Antibody Fv variants against a Lactobacillaceae reductase

A helical glycine is the most distinctive residue of this site on a reductase from Lactobacillaceae. Having no side chain, it lets the binder, an antibody Fv, come right up to the target's backbone. All structures and outcomes here are computed predictions, and none has been measured.

Target sequence: MLVRYRKDYQKIALGLLSLVKDLRKDNRFMEEMDWALANDWPIFLWKDMDDSHFIGIVILEIGDCYVLIRRLSFTPSERTGHNIFSLLDGVHDQYPHKRLMGTLATQPIISMWERNNE

Starting Fv: VH: EVQLVESGGGLVKPGGSLRLSCAASGFTFSDYDMHWVRQTPEKRLEWVATIDDDGNRKYFPDSVKGRFTISRDNAKNSLYLQMNSLRAEDTAVYYCARALGPSGGGSPNIMGVWGQGTTVTVSS VL: DIVMTQTPLSLSVTPGQPASISCKSSQRLPGRMNFADINWYLQKPGQSPQLLIYYNSFRHSGVPDRFSGSGSGTDFTLKISRVEAEDVGVYYCMQSLKFPLTFGGGTKVEIK

The predicted pose of the binder on its target:
């Protein structure tokens, strides 16, 4: 389930962001977090069904007609189709009148998610 | 144009060691998680190891954990499997496999591209 | 570990006829309509495995539309609507939900 970021989750959130390839170099995941917070971009964590672990993170940029999935990361053992699509469903439920869109990196999975909702 | 070419297979006695290599070409190797999968003489497919795109995270089934090590050299576009304490049941064709999509994009645990395999025989 | 059980072990099909291969998982593979963490591979004679279907219902690039996947929960099916000579080989299901990644035992498809 989606859980809105809080400051006490910072260590876990940074750990999940460090799994994104371009954010891993030179610890850019710290700058990415600071940038998202400075722009008031929503940050959500994905909580496992047992409620004990955060296994994923998503950073959103909200537009007038769209939600841009800027970053999407899961721990490697949890990078499953089920978890990714459940997260995207949760994002869509938060912004039901906006279209989900991706970056070059995230758009392929979002396109598959859209086709599966037809 | 995407190619994965395994090498290093051969005959080895039980308890021995062997190092397999996989040379990758035709894609940005450092963008992809990589796998080793083996096919036994009975034609069963068994997942053997996974390594993430920068080599920091490695995963193994219990059958090989502690005996096998996976590594990669992104500068050389190469994937490796170090096999120690080999047993007769490790006899198989070993395939190098690339994830279906790049890391962080989608489907890292789905083998999208497979090499031709290298044969490992463990026999007295 | 999630055990994947395929049936039948072998299948002899007249060209142009349909074929159906079953894969059962020892644990539920959660998902929704036409989507689950199950994938299908074909190994043609003398070749390495190749991906046919991923996420239960998505055809890999270049795979003919006569191949389709369906099912939910623990019961999954690969269907070939009209078997052709090039479809001969061993078909494997594979779950990608949990480590260890596990394959079915295989189904050999032959032409009568």
């Amino acid at each position: 389930m989606l859980v809105r970021y809080r400051k006490d989750y910072q260590k876990i959130a940074l750990g999940l962001l460090s799994l994104v390839k371009d954010l891993r170099k030179d610890n850019r995941f710290m700058e990415e977090m600071d940038w998202a917070l400075a722009n008031d971009w929503p940050i959500f964590l994905w909580k496992d069904m047992d409620d004990s672990h955060f296994i994923g993170i998503v950073i959103l940029e909200i537009g007038d007609c769209y939600v841009l999935i800027r970053r999407l990361s899961f721990t490697p053992s949890e990078r499953t189709g089920h978890n990714i699509f459940s997260l995207l469903d949760g994002v869509h439920d938060q912004y039901p009148h906006k279209r989900l869109m991706g970056t070059l990196a995230t758009q392929p999975i979002i396109s598959m998610w859209e086709r599966n909702n037809e | 144009e995407v190619q994965l070419v395994e090498s290093g297979g051969g005959l080895v006695k039980p308890g021995g060691s062997l190092r397999l290599s996989c040379a990758a070409s035709g894609f940005t190797f450092s963008d992809y998680d990589m796998h080793w999968v083996r096919q036994t003489p009975e034609k069963r497919l068994e997942w053997v190891a996974t390594i993430d795109d920068d080599g920091n995270r490695k995963y193994f089934p219990d059958s090989v954990k502690g005996r096998f090590t996976i590594s990669r050299d992104n500068a050389k576009n190469s994937l490796y499997l170090q096999m120690n304490s080999l047993r007769a049941e490790d006899t198989a064709v070993y395939y190098c496999a690339r994830a279906l999509g790049p890391s962080g994009g989608g489907s890292p645990n789905i083998m999208g591209v497979w090499g031709q395999g290298t044969t490992v025989t463990v026999s007295s | 570990d999630i055990v994947m059980t395929q049936t039948p072990l072998s299948l002899s099909v007249t060209p142009g006829q349909p074929a159906s291969i079953s894969c059962k998982s020892s644990q539920r593979l959660p998902g929704r309509m036409n989507f689950a963490d199950i994938n299908w591979y074909l190994q043609k004679p003398g070749q390495s495995p190749q991906l046919l279907i991923y996420y239960n219902s998505f055809r890999h690039s270049g795979v003919p539309d006569r191949f389709s996947g369906s099912g939910s929960g623990t019961d999954f099916t690969l269907k070939i609507s009209r078997v052709e000579a090039e479809d001969v080989g061993v078909y494997y299901c594979m779950q990608s939900l949990k480590f260890p990644l596990t394959f079915g035992g295989g189904t050999k498809v032959e032409i009568k």

Binder residues carry H: or L: for the heavy or light chain, and target residues have no prefix. Numbering is sequential along each chain and follows no antibody scheme.

At the start, the light chain covers that glycine, G81, along with H82, F85, D89 and M112 on the target's helices. The heavy chain meets loop residues P76 and R79 and the basic pair K21 and R24. Each variant is built on and compared with the baseline, the best design so far.

The first variant is H:D54E/L:R32H. H:D54, in CDR-H2, forms a salt bridge with R24, while L:R32, in CDR-L1, pairs with D89 and hydrogen-bonds to N117. With these edits, the binder is predicted to hold the target far less firmly. No reliable pose emerges. Histidine, shorter and mostly neutral, probably cannot replace arginine opposite D89, though the longer heavy-chain acid may also contribute.

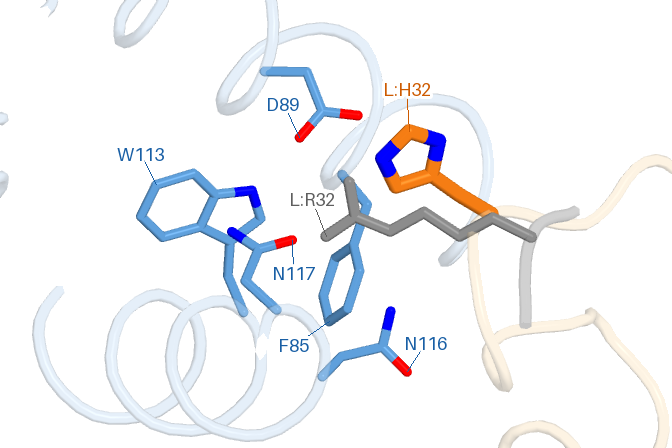
L:R32H laid onto the baseline pose near F85, D89 and N117, with the old side chain gray, the new one orange and target residues blue. Here and below, any dashes link polar atoms that lie close in one sampled model; the description keeps to bonds found in a majority of the models.

L:F35Y adds a hydroxyl to a CDR-L1 ring that rests against G81, F85 and N116. Swapped into the baseline, it severely impairs predicted binding. The complex cannot be placed with confidence, but a plausible reading is that this snug spot cannot accommodate an extra polar atom at the ring's tip.

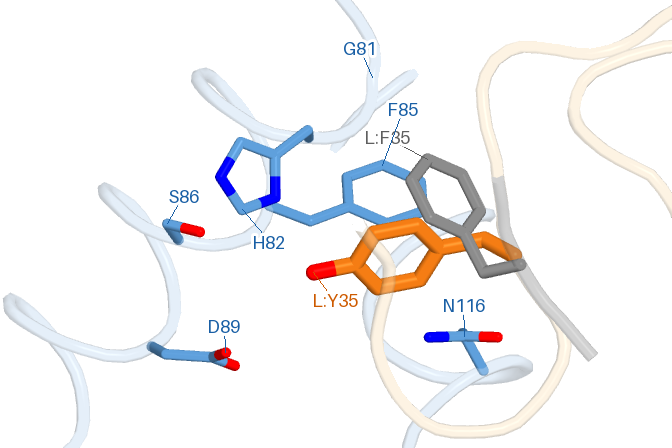
L:F35Y among target residues including G81, F85 and N116.

H:D31G/L:P30S changes a CDR-H1 aspartate that grazes K21 and a CDR-L1 proline lying against H82. Should the pair be adopted, the target is expected to be held more weakly. The new contacts are uncertain. Both edits allow more backbone freedom, so looser loops may be the cost, and neither can be blamed alone.

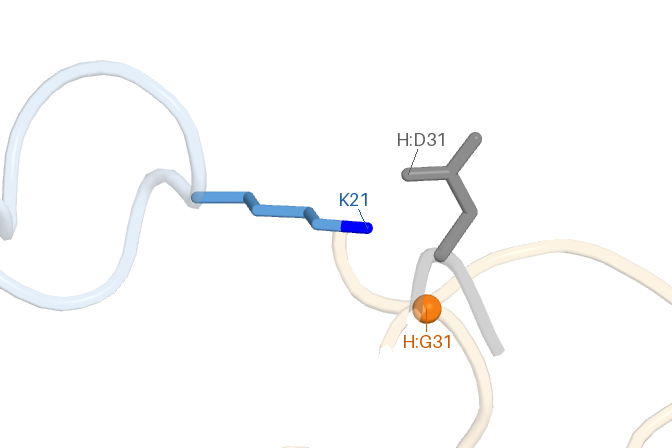
H:D31G beside target K21.

L:G31H puts a ring on a CDR-L1 glycine that only brushes H82. When introduced into this binder, it impairs predicted binding. There is no dependable pose to inspect; histidine may crowd H82, or the loop may need a conformation that favors glycine.

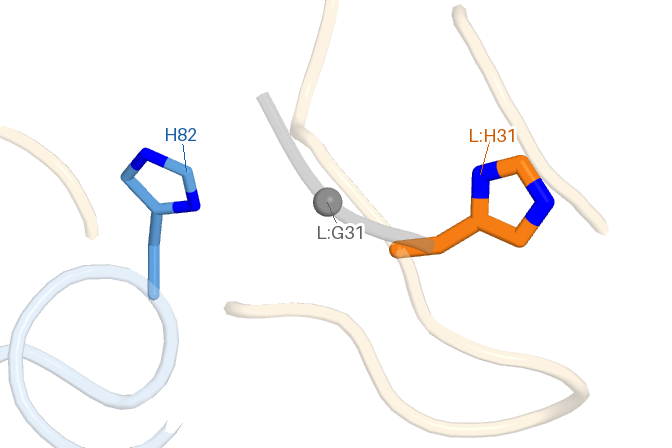
L:G31H beside target H82.

L:Y55E replaces the CDR-L2 tyrosine lying across G81 and M112. Once it is made, the modelled binder binds much more loosely. Its placement is unresolved, but glutamate would remove a broad aromatic face and bring a charge to a largely nonpolar patch, which likely explains the loss.

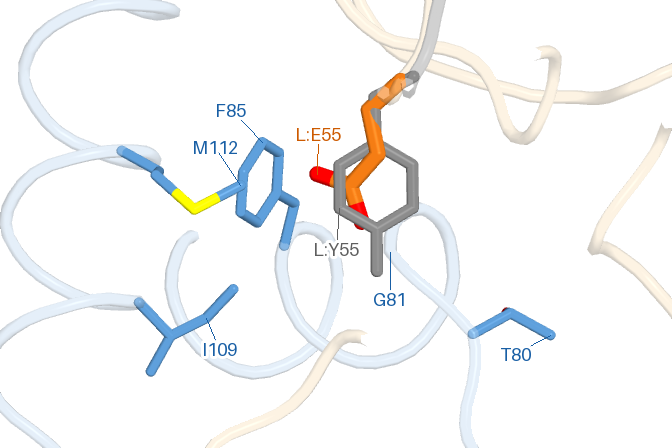
L:Y55E with target G81, F85, I109 and M112.

H:G106Y/H:N109F is also built on the starting design. In CDR-H3, H:G106 has no lasting contact and H:N109 just reaches P76 and R79. The predicted effect on affinity is beneficial, and this variant becomes the baseline. H:Y106 lies against P108 and M112, and H:F109 against S77, although H:Y59 leaves P76. The rings probably bury surface that the smaller residues left open, but their shares cannot be separated.

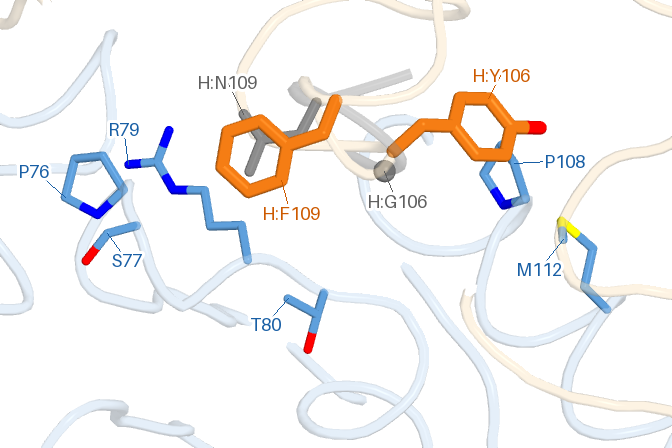
H:G106Y/H:N109F with target P76, S77, R79, P108 and M112.

H:R57Y changes a CDR-H2 arginine that, in this baseline, leans on P76. With tyrosine there, the binder is predicted to hold the target more firmly, and the edit is carried forward. The ring contacts both L19 and P76, and H:D54 gains a salt bridge with K21. Leucine and proline likely suit an aromatic neighbor, and shedding a positive charge near a basic surface may help.

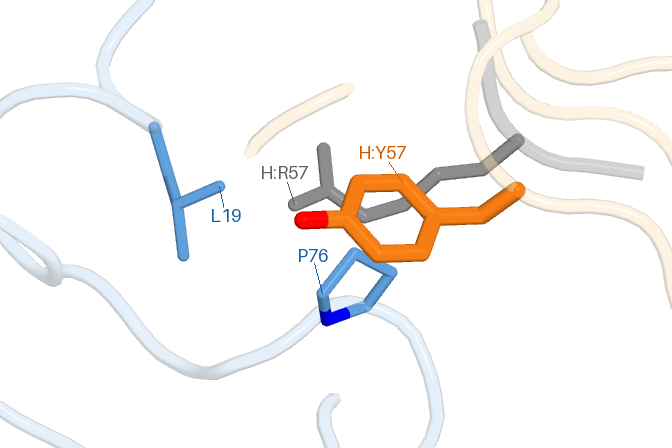
H:R57Y with target L19 and P76.

H:D33W replaces a CDR-H1 aspartate that paired with R79 at the start but has no stable partner in the current baseline. Swapped in, it boosts computed binding and joins the baseline. The indole settles on P76 and H:F109 gains contact with R79, while H:D53 loses a salt bridge with R24. The added nonpolar packing seems to outweigh that lost ion pair.

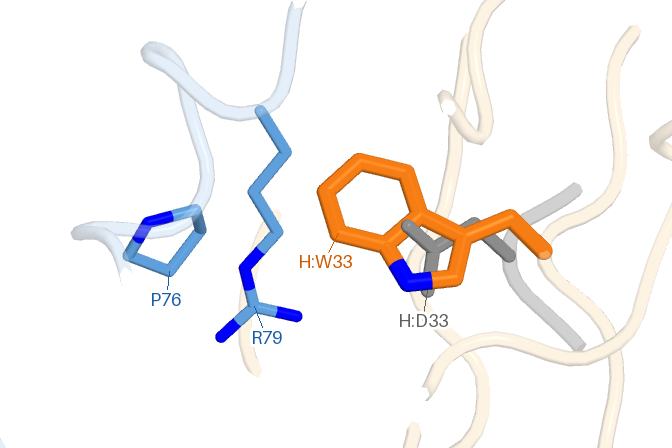
H:D33W with target P76 and R79.

H:D53W/L:Y55Q alters a CDR-H2 aspartate paired with K21 and the tyrosine that now covers G81, I109 and M112. Should these edits be adopted, the target is predicted to be held far more weakly. H:W53 lies along K21 and R24, but the salt bridges from H:D53 and H:D54 to K21 are gone. L:Q55 scarcely reaches G81, and L:D37 stops packing against T80. Gains elsewhere, such as L:F58 against R115, do not compensate. The result fits the need for a ring suggested by L:Y55E, though the lost charge pairing may matter too.

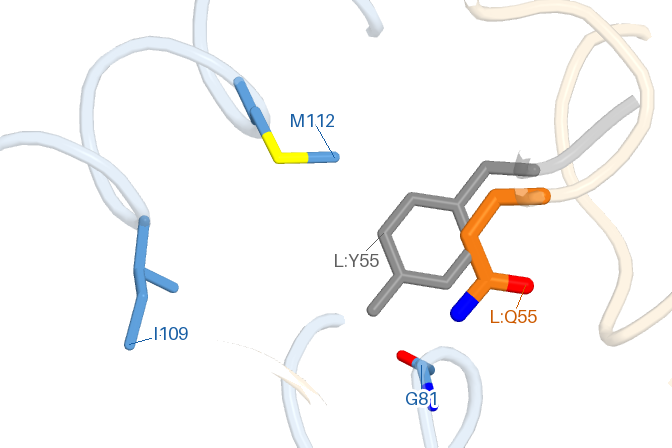
L:Y55Q with target G81, I109 and M112.

H:G105D/L:D37I involves CDR-H3 and CDR-L1. H:G105 skims A105 and I109, while L:D37 sits against T80 and G81 and hydrogen-bonds to the backbone of G81 and H82. Introduced together, the edits greatly impair predicted binding. No trustworthy pose results. An isoleucine side chain cannot make those hydrogen bonds, and the new aspartate would face nonpolar residues, so either could be responsible.

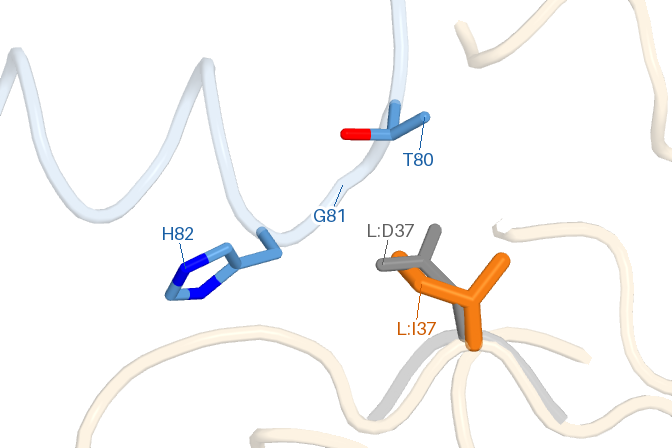
L:D37I laid onto the baseline pose near target T80, G81 and H82.

H:S30D changes a CDR-H1 serine that makes a backbone hydrogen bond to K21. Once the edit is made, the binder is expected to bind about as before, and the baseline keeps serine. Aspartate makes the same bond, presumably because a main-chain contact depends little on the side chain.

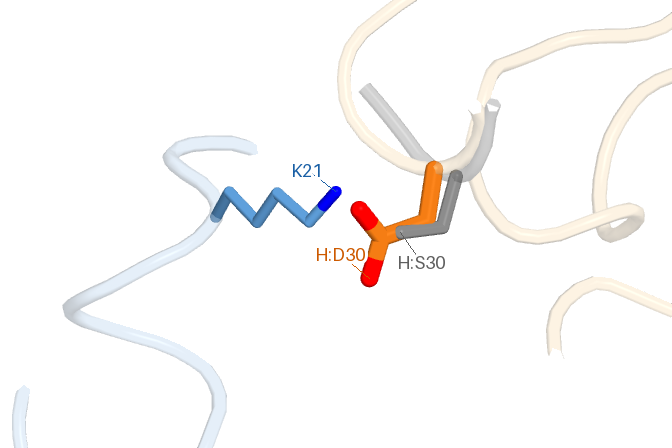
H:S30D beside target K21.

L:F35S/L:D37S shrinks the CDR-L1 phenylalanine on G81 and F85 and the aspartate bonded to the backbone of G81 and H82. With both serines, the modelled binder holds the target less firmly. L:S35 still touches F85 and makes a backbone hydrogen bond to N116, but L:S37 hardly reaches H82. New contacts elsewhere, including L:Y55 on F85 and a main-chain bond from H:G105 to I109, fall short of restoring predicted binding. The likely cost is the lost grip around G81, to which both original residues contribute.

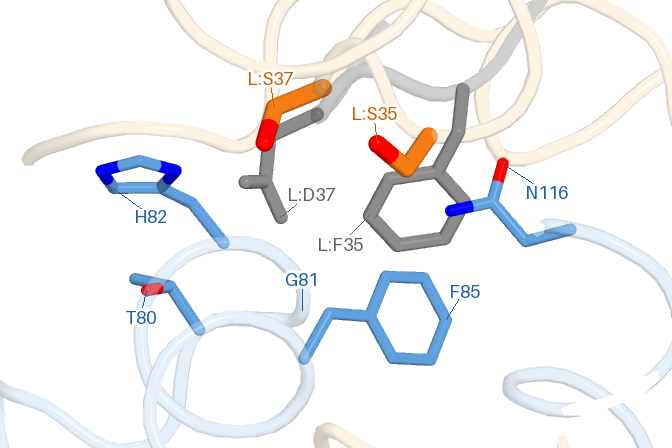
L:F35S/L:D37S with target T80, G81, H82, F85 and N116.

H:P108V replaces the CDR-H3 proline resting on R79. Swapped into the baseline, it leaves predicted binding essentially unaltered and is not kept. Valine only grazes R79, and H:S107 loses its hydrogen bond to that residue's backbone. Meanwhile H:Y106 moves from P108 and M112 of the target to L72, R79 and I84. The loop appears to trade one set of contacts for another of similar worth.

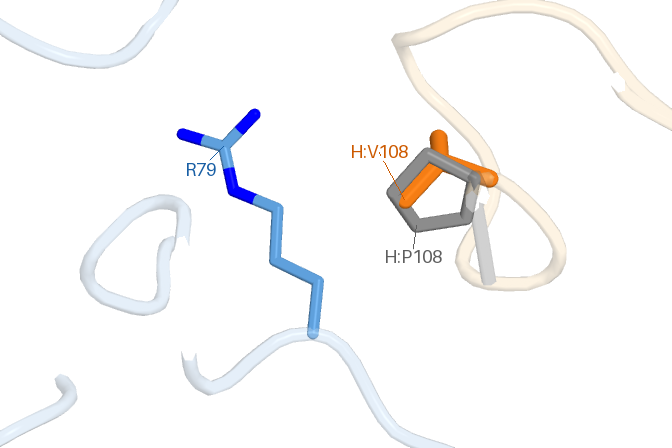
H:P108V beside target R79.

H:S107G/L:S96D changes the CDR-H3 serine bonded to the R79 backbone and a CDR-L3 serine at the edge of T80. Should both be adopted, the target is expected to be held more weakly. Glycine makes no persistent contact, L:D96 remains marginal at T80, and H:F109 comes away from R79 and T80. The serine's bond may help position that ring, although a penalty from the new charge cannot be excluded.

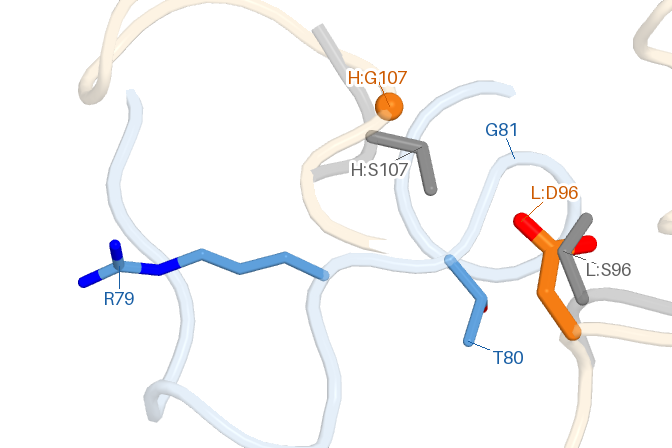
H:S107G/L:S96D with target R79, T80 and G81.

H:N56Y/L:L97P edits a CDR-H2 asparagine lightly touching R24 and a CDR-L3 leucine lightly touching T80 and H82. The predicted effect on affinity is strongly detrimental. H:Y56 now lies against R24 and L:P97 brushes T80, but H:D54 loses its salt bridge with K21 and H:F109 leaves S77 and R79. Contacts at the edited positions do not explain so large a loss. Proline may distort CDR-L3 and the neighboring CDR-H3, or tyrosine may shift CDR-H2.

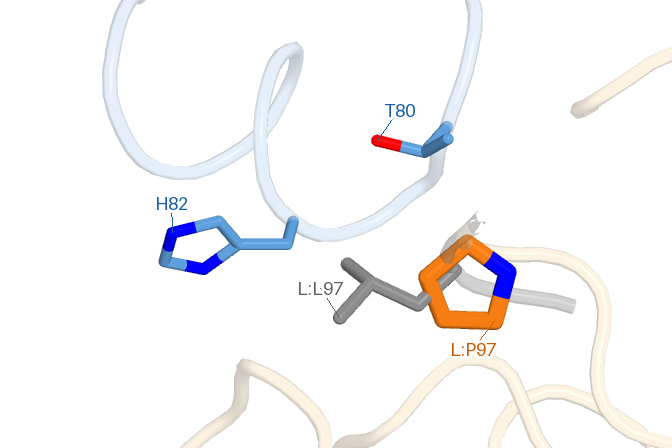
L:L97P with target T80 and H82.

The best design overall carries H:D33W/H:R57Y/H:G106Y/H:N109F, with the light chain unchanged. Its interface is modelled with confidence, and its predicted binding is far better than that of the start.

Final Fv: VH: EVQLVESGGGLVKPGGSLRLSCAASGFTFSDYWMHWVRQTPEKRLEWVATIDDDGNYKYFPDSVKGRFTISRDNAKNSLYLQMNSLRAEDTAVYYCARALGPSGGYSPFIMGVWGQGTTVTVSS VL: DIVMTQTPLSLSVTPGQPASISCKSSQRLPGRMNFADINWYLQKPGQSPQLLIYYNSFRHSGVPDRFSGSGSGTDFTLKISRVEAEDVGVYYCMQSLKFPLTFGGGTKVEIK

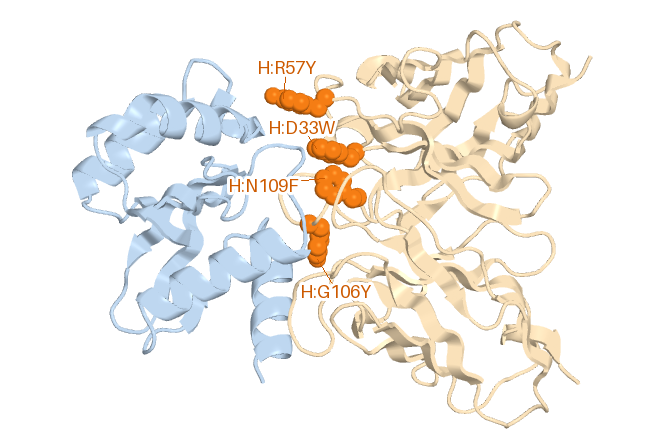
The whole final complex, with the target pale blue, the binder pale orange and the side chains that differ from the start as orange spheres.

Against this target, the predictions favor aromatic packing around a few well-placed polar contacts. On the light chain, that means phenylalanine at L:35 against G81 and F85, and tyrosine at L:55 across G81, I109 and M112. Aspartate at L:37 for the G81 and H82 backbone, and arginine at L:32 for D89, also appear preferred, though they were changed only in pairs.

On the heavy chain, the predictions favor tryptophan at H:33 and tyrosine at H:57 around P76. They also favor the combination of tyrosine at H:106, on P108 and M112, with phenylalanine at H:109, on S77, R79 and T80. The best model keeps serine at H:107 bonded to the R79 backbone and aspartates at H:31, H:53 and H:54 around K21. H:30 tolerates aspartate, and H:108 tolerates valine.

The changes to avoid, by these predictions, are a hydroxyl on the L:35 ring, a polar nonaromatic residue at L:55 and histidine in place of glycine at L:31. Paired edits suggest, less certainly, that stripping side chains from loops at the interface or putting proline at L:97 is also costly.